# A nanobody against a family 25 glycosyl hydrolase

The surface covered by this nanobody consisted mostly of loops, bordered by helices and strands, and it mixed hydrophobic side chains with amides and acidic groups. It belonged to a family 25 glycosyl hydrolase from Selenomonadaceae. Nothing was tested at the bench: all structures and all effects on binding were computed.

Target sequence: MKGIDVSYANGRVNWDAVAAAGYKFAICRCTYGRHGIDETFIENVNGAHAAGLQVGAYHYSYALNVSQAIEEAEHCRKVIEDAGVLLELPVWFDMEDADGYKVKNGFAFDPNEITAMCRAFLDNIQLNCGVYASFSWLTTYIDWQSLGCAVWNAEWGPGDDIKGMMWQYTDNQHIPGAGYFDANYIYES

Starting nanobody: EVQLVESGGGLVQPGGSLRLSCAASGRTLFLQIMAWYRQAPGKGRELVAGILNNGRAKYADSVKGRFTISRDNAKNTLYLQMNSLRPEDTAVYYCAAIRSVSVVLTKLKEEDFDYWGQGTLVTVSS

Residues are numbered sequentially along each chain, without an antibody numbering scheme.

All three of the binder's complementarity-determining regions (CDRs) took part in the starting model. CDR1 laid F30 against target M1, Q54 and L89. CDR2 ran along the target segment from D123 to N128, and CDR3 reached from that segment to the loop around target L87 and the helix carrying target E81. Each step mutated the best design so far.

## CDR3 beside the E81 helix

Step 1, K107S in CDR3, gave a far lower predicted affinity than the starting design. The lysine had formed a salt bridge with target E81, and with serine in its place the nanobody could not be positioned reliably. Serine is short and uncharged, so the result suggested that the ion pair helped to anchor the loop. K107 was retained.

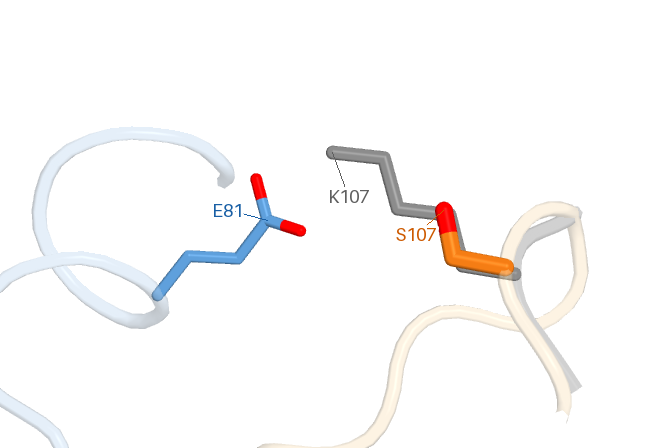
K107S beside target E81, with the old side chain in gray, the new one in orange and the target in blue. In every panel, a dashed line is a polar contact in that particular model; some don't hold up in repeat predictions, and the text doesn't count them.

Step 2 made S102Y in the same loop, and the calculation strongly disfavored it. The serine had donated a hydrogen bond to the backbone of target V85. The variant had no dependable placement from which to read contacts, but an aromatic ring was plausibly too bulky for a position so near the target's main chain. The starting design remained the best so far.

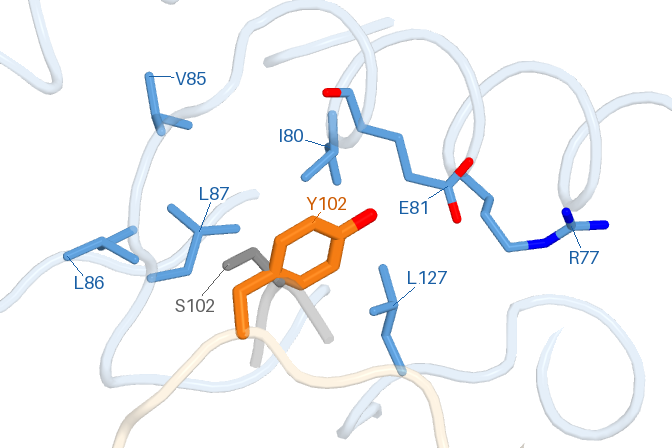
S102Y among target E81, V85, L86 and L87.

## CDR1 and CDR2 around target N128

Step 3 combined a CDR1 and a CDR2 mutation, I33T/N53S, and predicted affinity was higher. Binder I33 had only grazed target N128, whereas threonine hydrogen-bonded to it. Binder S53 kept the backbone hydrogen bond that asparagine had made to N128 and replaced its packing with a side-chain hydrogen bond. An amide such as that of N128 both donates and accepts, which makes small hydroxyl groups suitable partners.

Nearby, binder L31 settled against target P90 and M165, and binder S100 bonded to the backbone of target L87. Binder Q32 lost its side-chain contacts with N128, and binder F30 left target Q54. Neither mutation was tried alone, so the credit belonged to the pair, and both were carried forward.

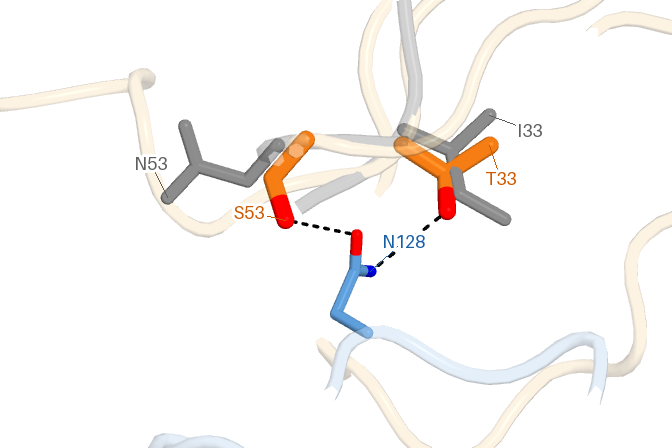
I33T/N53S around target N128.

In step 4, F30M/L52G lowered predicted affinity sharply. Binder F30 was by then only in light contact with target M165 and S189, while binder L52 rested on target Q126 and L127. The model found no convincing arrangement for the variant. Glycine removes the leucine's packing surface and loosens the backbone, and methionine exchanges a rigid ring for a flexible chain. Either could have been responsible, and both were discarded.

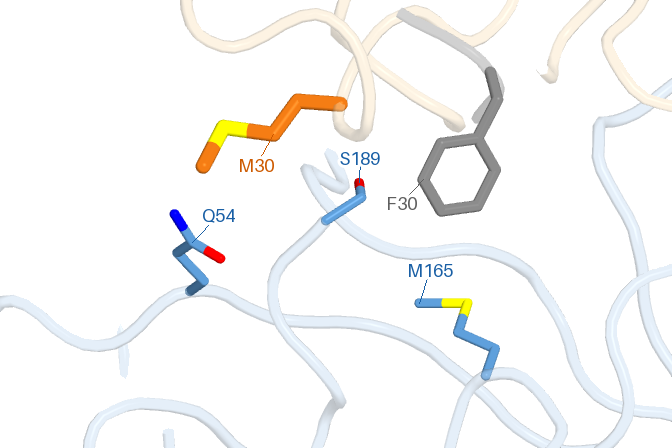
F30M laid onto the earlier design's pose, near target Q54, M165 and S189.

The calculation favored step 5, N54Q in the binder's CDR2. Asparagine had scarcely reached target L122 and G148. Glutamine, longer by one methylene group, hydrogen-bonded to the backbone of target L122, L127 and C129 and lay against L122, C129 and C149. Binder S53 also gained packing with target N128, while binder R56 lost its packing with target D123. The extra length apparently delivered the amide to main-chain groups that had been out of range. This became the best design so far.

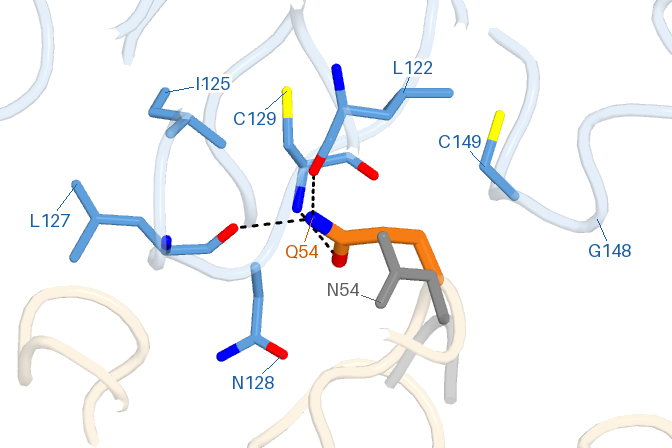
N54Q with target L122, L127, C129, G148 and C149.

## The target loop from L86 to P90

Step 6, S100A in CDR3, left predicted affinity about the same. Removing the hydroxyl abolished a hydrogen bond to the backbone of target L87, and alanine merely brushed L86 and L87. That bond seemed to contribute little, as can happen when water is an equally good partner. The mutation was not adopted.

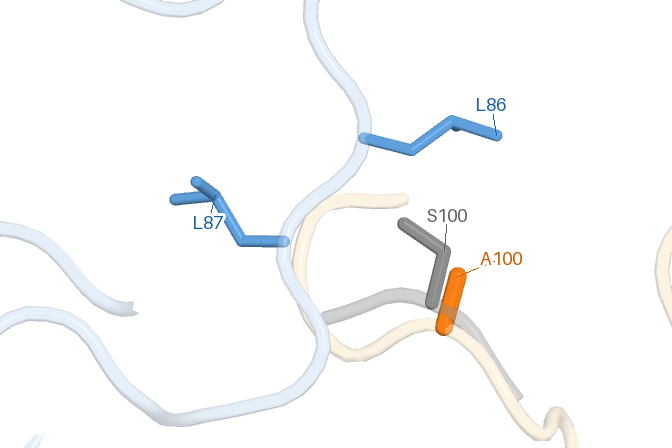
S100A next to target L86 and L87.

With L31I in CDR1, step 7 raised predicted affinity. Leucine had rested against target P90 and M165, yet isoleucine made no lasting contact with the target, so its own contacts did not explain the result. Its neighbors gained instead: binder L29 met target I186 and E188, and binder F30 met target M1. A side chain branched close to the backbone may have changed how CDR1 sat.

Other contacts shifted too. Binder S53 lost its packing with target N128, and binder V101 gave up its packing and main-chain hydrogen bond with target L87. In this design it was binder S102 that paired with the L87 backbone. L31I was carried forward.

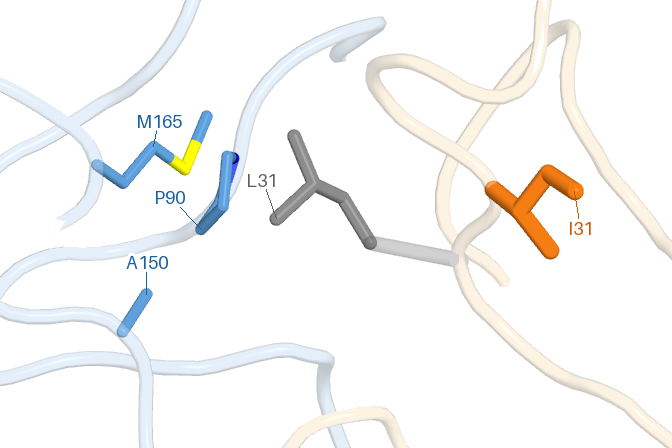
L31I with target P90, A150 and M165.

Step 8 introduced S102D in CDR3 and was disfavored by the calculation. Besides its main-chain pairing with target L87, the serine had hydrogen-bonded to both the backbone and the side chain of target N128. Aspartate bonded only to the L87 backbone. Binder V101 returned to L87, while binder F30 lost target M165 and I186, and binder Q32 lost a bond to N128 that it had regained. A carboxylate cannot donate hydrogen bonds as a hydroxyl does, and together with the tyrosine result this pointed to a site suited to a small, neutral donor. Serine stayed.

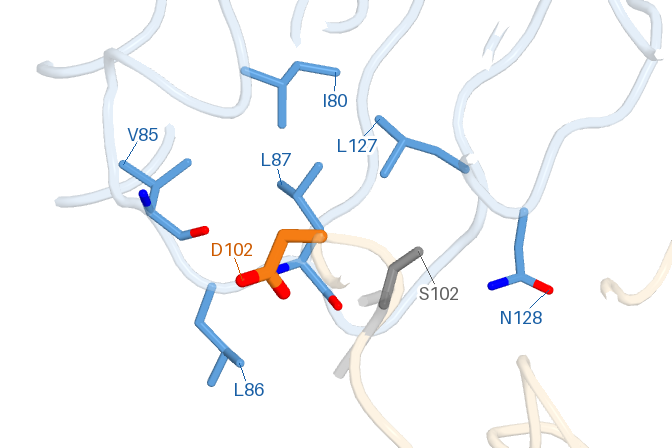
S102D among target V85, L86, L87, L127 and N128.

## The target segment from L122 to C129 and its surroundings

Predicted affinity was essentially unchanged by step 9, L105I in CDR3. Both isomers lay against target Q126 and made the same backbone-to-backbone hydrogen bond with it, although binder R56 lost its packing with target D123. A contact made partly through the main chain probably depended little on where the side chain branched. Leucine was kept.

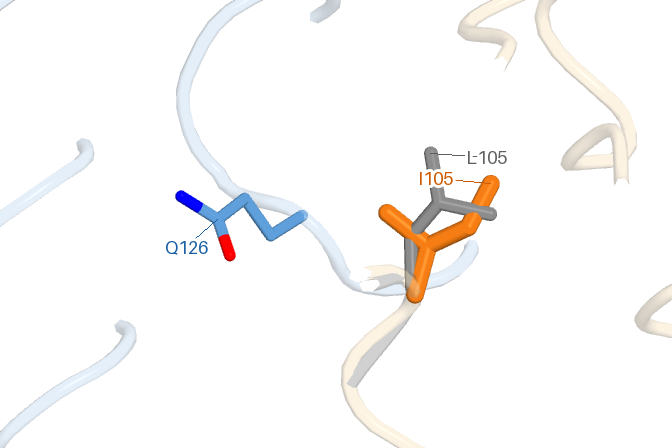
L105I beside target Q126.

Step 10 paired F30L/Q54I in the binder's CDR1 and CDR2, and predicted affinity fell steeply. In the best design so far, the phenylalanine covered a largely hydrophobic patch formed by target M1, Q54, L89, M165 and I186. The binder's own Q54 bonded to the backbone of target L122, L127 and C129. The variant could not be placed with any certainty. Leucine offers less surface than phenylalanine, and isoleucine has no polar side-chain group, but the two effects could not be separated. Neither mutation was kept.

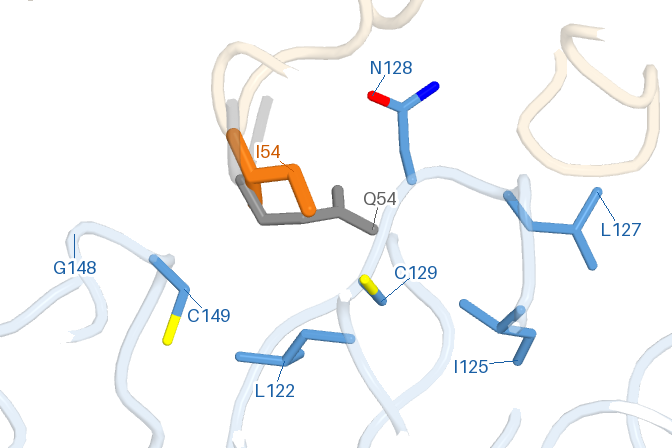
Binder Q54I with target L122, L127, C129 and C149.

Step 11, Q54N/V101Y in CDR2 and CDR3, was heavily disfavored by the calculation. Restoring asparagine removed the glutamine's hydrogen bonds and left only faint contact with target L122 and G148. Where binder V101 had leaned on target L86, tyrosine spread across target L87, E88, L89, P90 and N128 and paired with the L87 backbone. Binder S102 lost that pairing and bonded to the backbone of target V85, and binder Q32 lost its bonds to target E88 and N128.

The tyrosine's broad contact was therefore not enough to rescue the pair, which was dropped. Step 5 made the shorter amide a likely contributor, though the tyrosine may have carried its own cost.

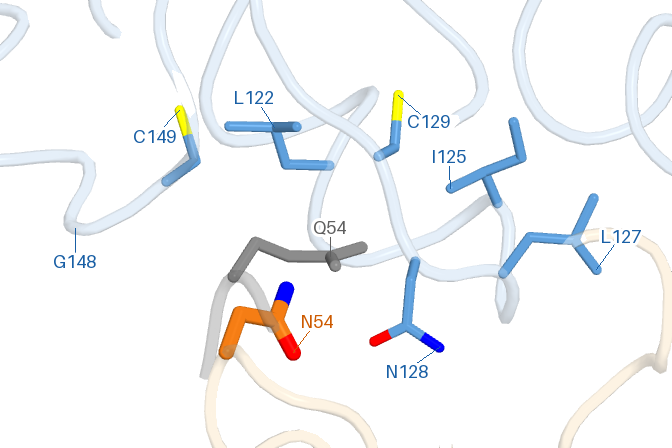
Binder Q54N with target L122, L127, C129 and G148.

A much lower predicted affinity followed T33R/R56E in step 12. Binder T33 in CDR1 had hydrogen-bonded to target N128, and binder R56 in CDR2 had lain along target D123 and bonded to its backbone. No trustworthy complex emerged for the variant. Arginine may have crowded N128, or glutamate may have been repelled by the acidic D123, or both. The best design so far was unchanged.

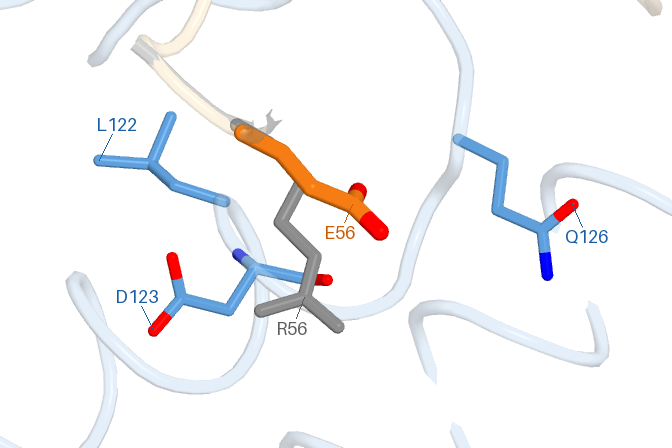
R56E laid onto the earlier design's pose, near target L122, D123 and Q126.

In step 13, V103Y in CDR3 gave a lower predicted affinity. Valine had only skimmed target Q126 and L127, whereas tyrosine lay against target L86, and binder S100 and V101 formed hydrogen bonds to the backbone of target L87. Meanwhile binder F30 lost target M165 and I186, and binder Q32 lost its bond to target N128. The same CDR1 losses had accompanied S102D, suggesting that a local gain in CDR3 could be paid for across the interface. Valine was retained.

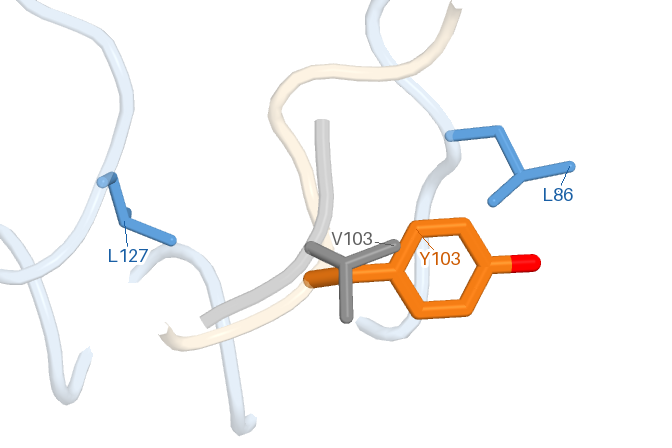
V103Y with target L86 and L127.

The calculation strongly disfavored step 14, Q54M in the binder's CDR2. Methionine occupied the site, touching target L122, N128, C129 and C149, but made none of glutamine's hydrogen bonds to the backbone. Among other shifts, binder R56 gained a salt bridge with target D123, while binder F30 lost target I186 and binder Q32 lost its bond to N128. Similar reach without the amide appeared insufficient, and the mutation was set aside.

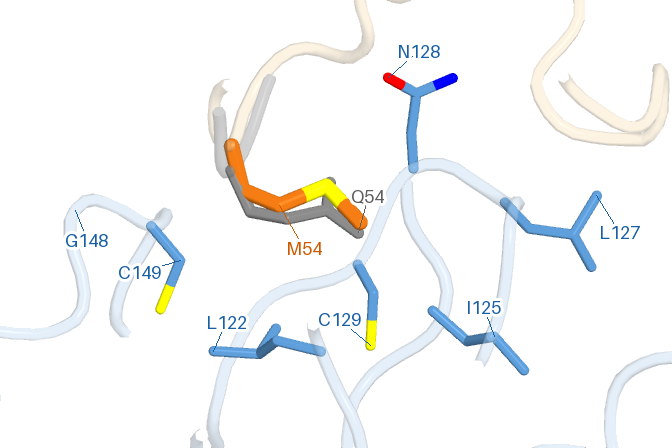
Binder Q54M with target L122, N128, C129 and C149.

Step 15 made Q54L at the same binder position, and predicted affinity was far lower. Leucine preserved the packing against target L122, C129 and C149 without the hydrogen bonds. Binder Q32 again lost its bond to target N128, and the main-chain pairing with target L87 passed from binder S102 to V101. Like methionine, leucine probably covered polar backbone groups while offering them no partner. Glutamine stayed.

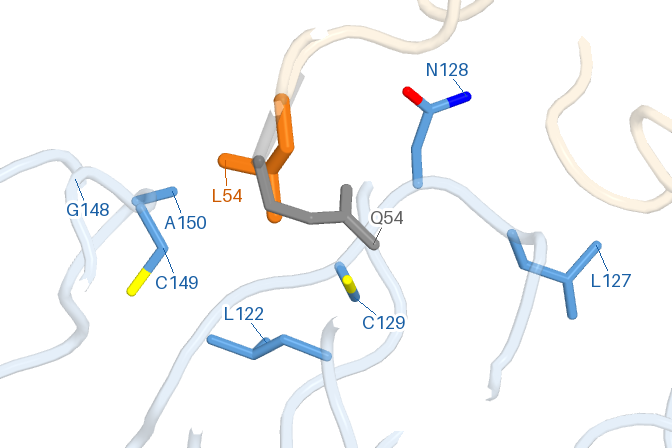
Binder Q54L with target L122, L127, C129 and C149.

## The interface as a whole

The best design overall carried L31I/I33T/N53S/N54Q, from steps 3, 5 and 7. Its predicted affinity was far higher than that of the starting nanobody, and its interface was modelled with confidence.

Final nanobody: EVQLVESGGGLVQPGGSLRLSCAASGRTLFIQTMAWYRQAPGKGRELVAGILSQGRAKYADSVKGRFTISRDNAKNTLYLQMNSLRPEDTAVYYCAAIRSVSVVLTKLKEEDFDYWGQGTLVTVSS

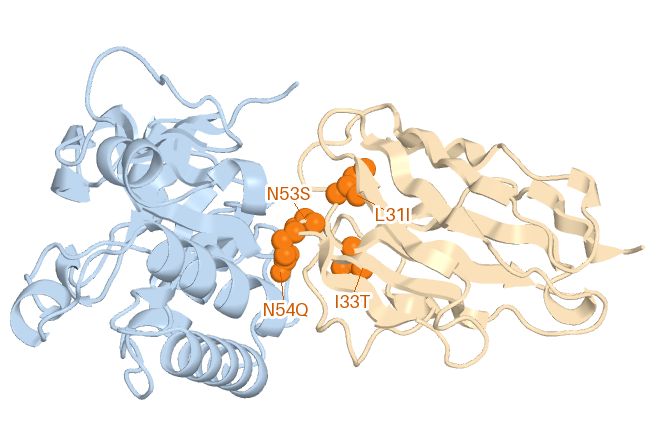
The final complex, with the target in pale blue, the binder in pale orange and the side chains of L31I/I33T/N53S/N54Q as orange spheres.

The predictions favored a binder that supplied well-placed hydrogen-bonding partners to the target's main chain and to its N128. The clearest preference was for glutamine at binder position 54, which had both the length and the amide to reach the backbone of target L122, L127 and C129. Around target N128, small hydroxyl side chains were favored: T33 and S53 as a pair, and S102. Binder K107 supplied a positive charge opposite target E81.

The favored design also kept the binder's aromatic F30 on the patch around target M1 and M165, L52 against target Q126 and L127, and R56 beside target D123. These were changed only in double mutants, so their individual importance remained uncertain. Isoleucine was preferred to leucine at binder position 31, apparently through its neighbors, while positions 100 and 105 tolerated the conservative changes tried.

The calculations argued against a shorter or nonpolar side chain at binder position 54, a bulky or acidic one at 102, and loss of the lysine at 107. They also disfavored every variant that put a tyrosine at binder positions 101 to 103, even where the ring made new contacts with the target.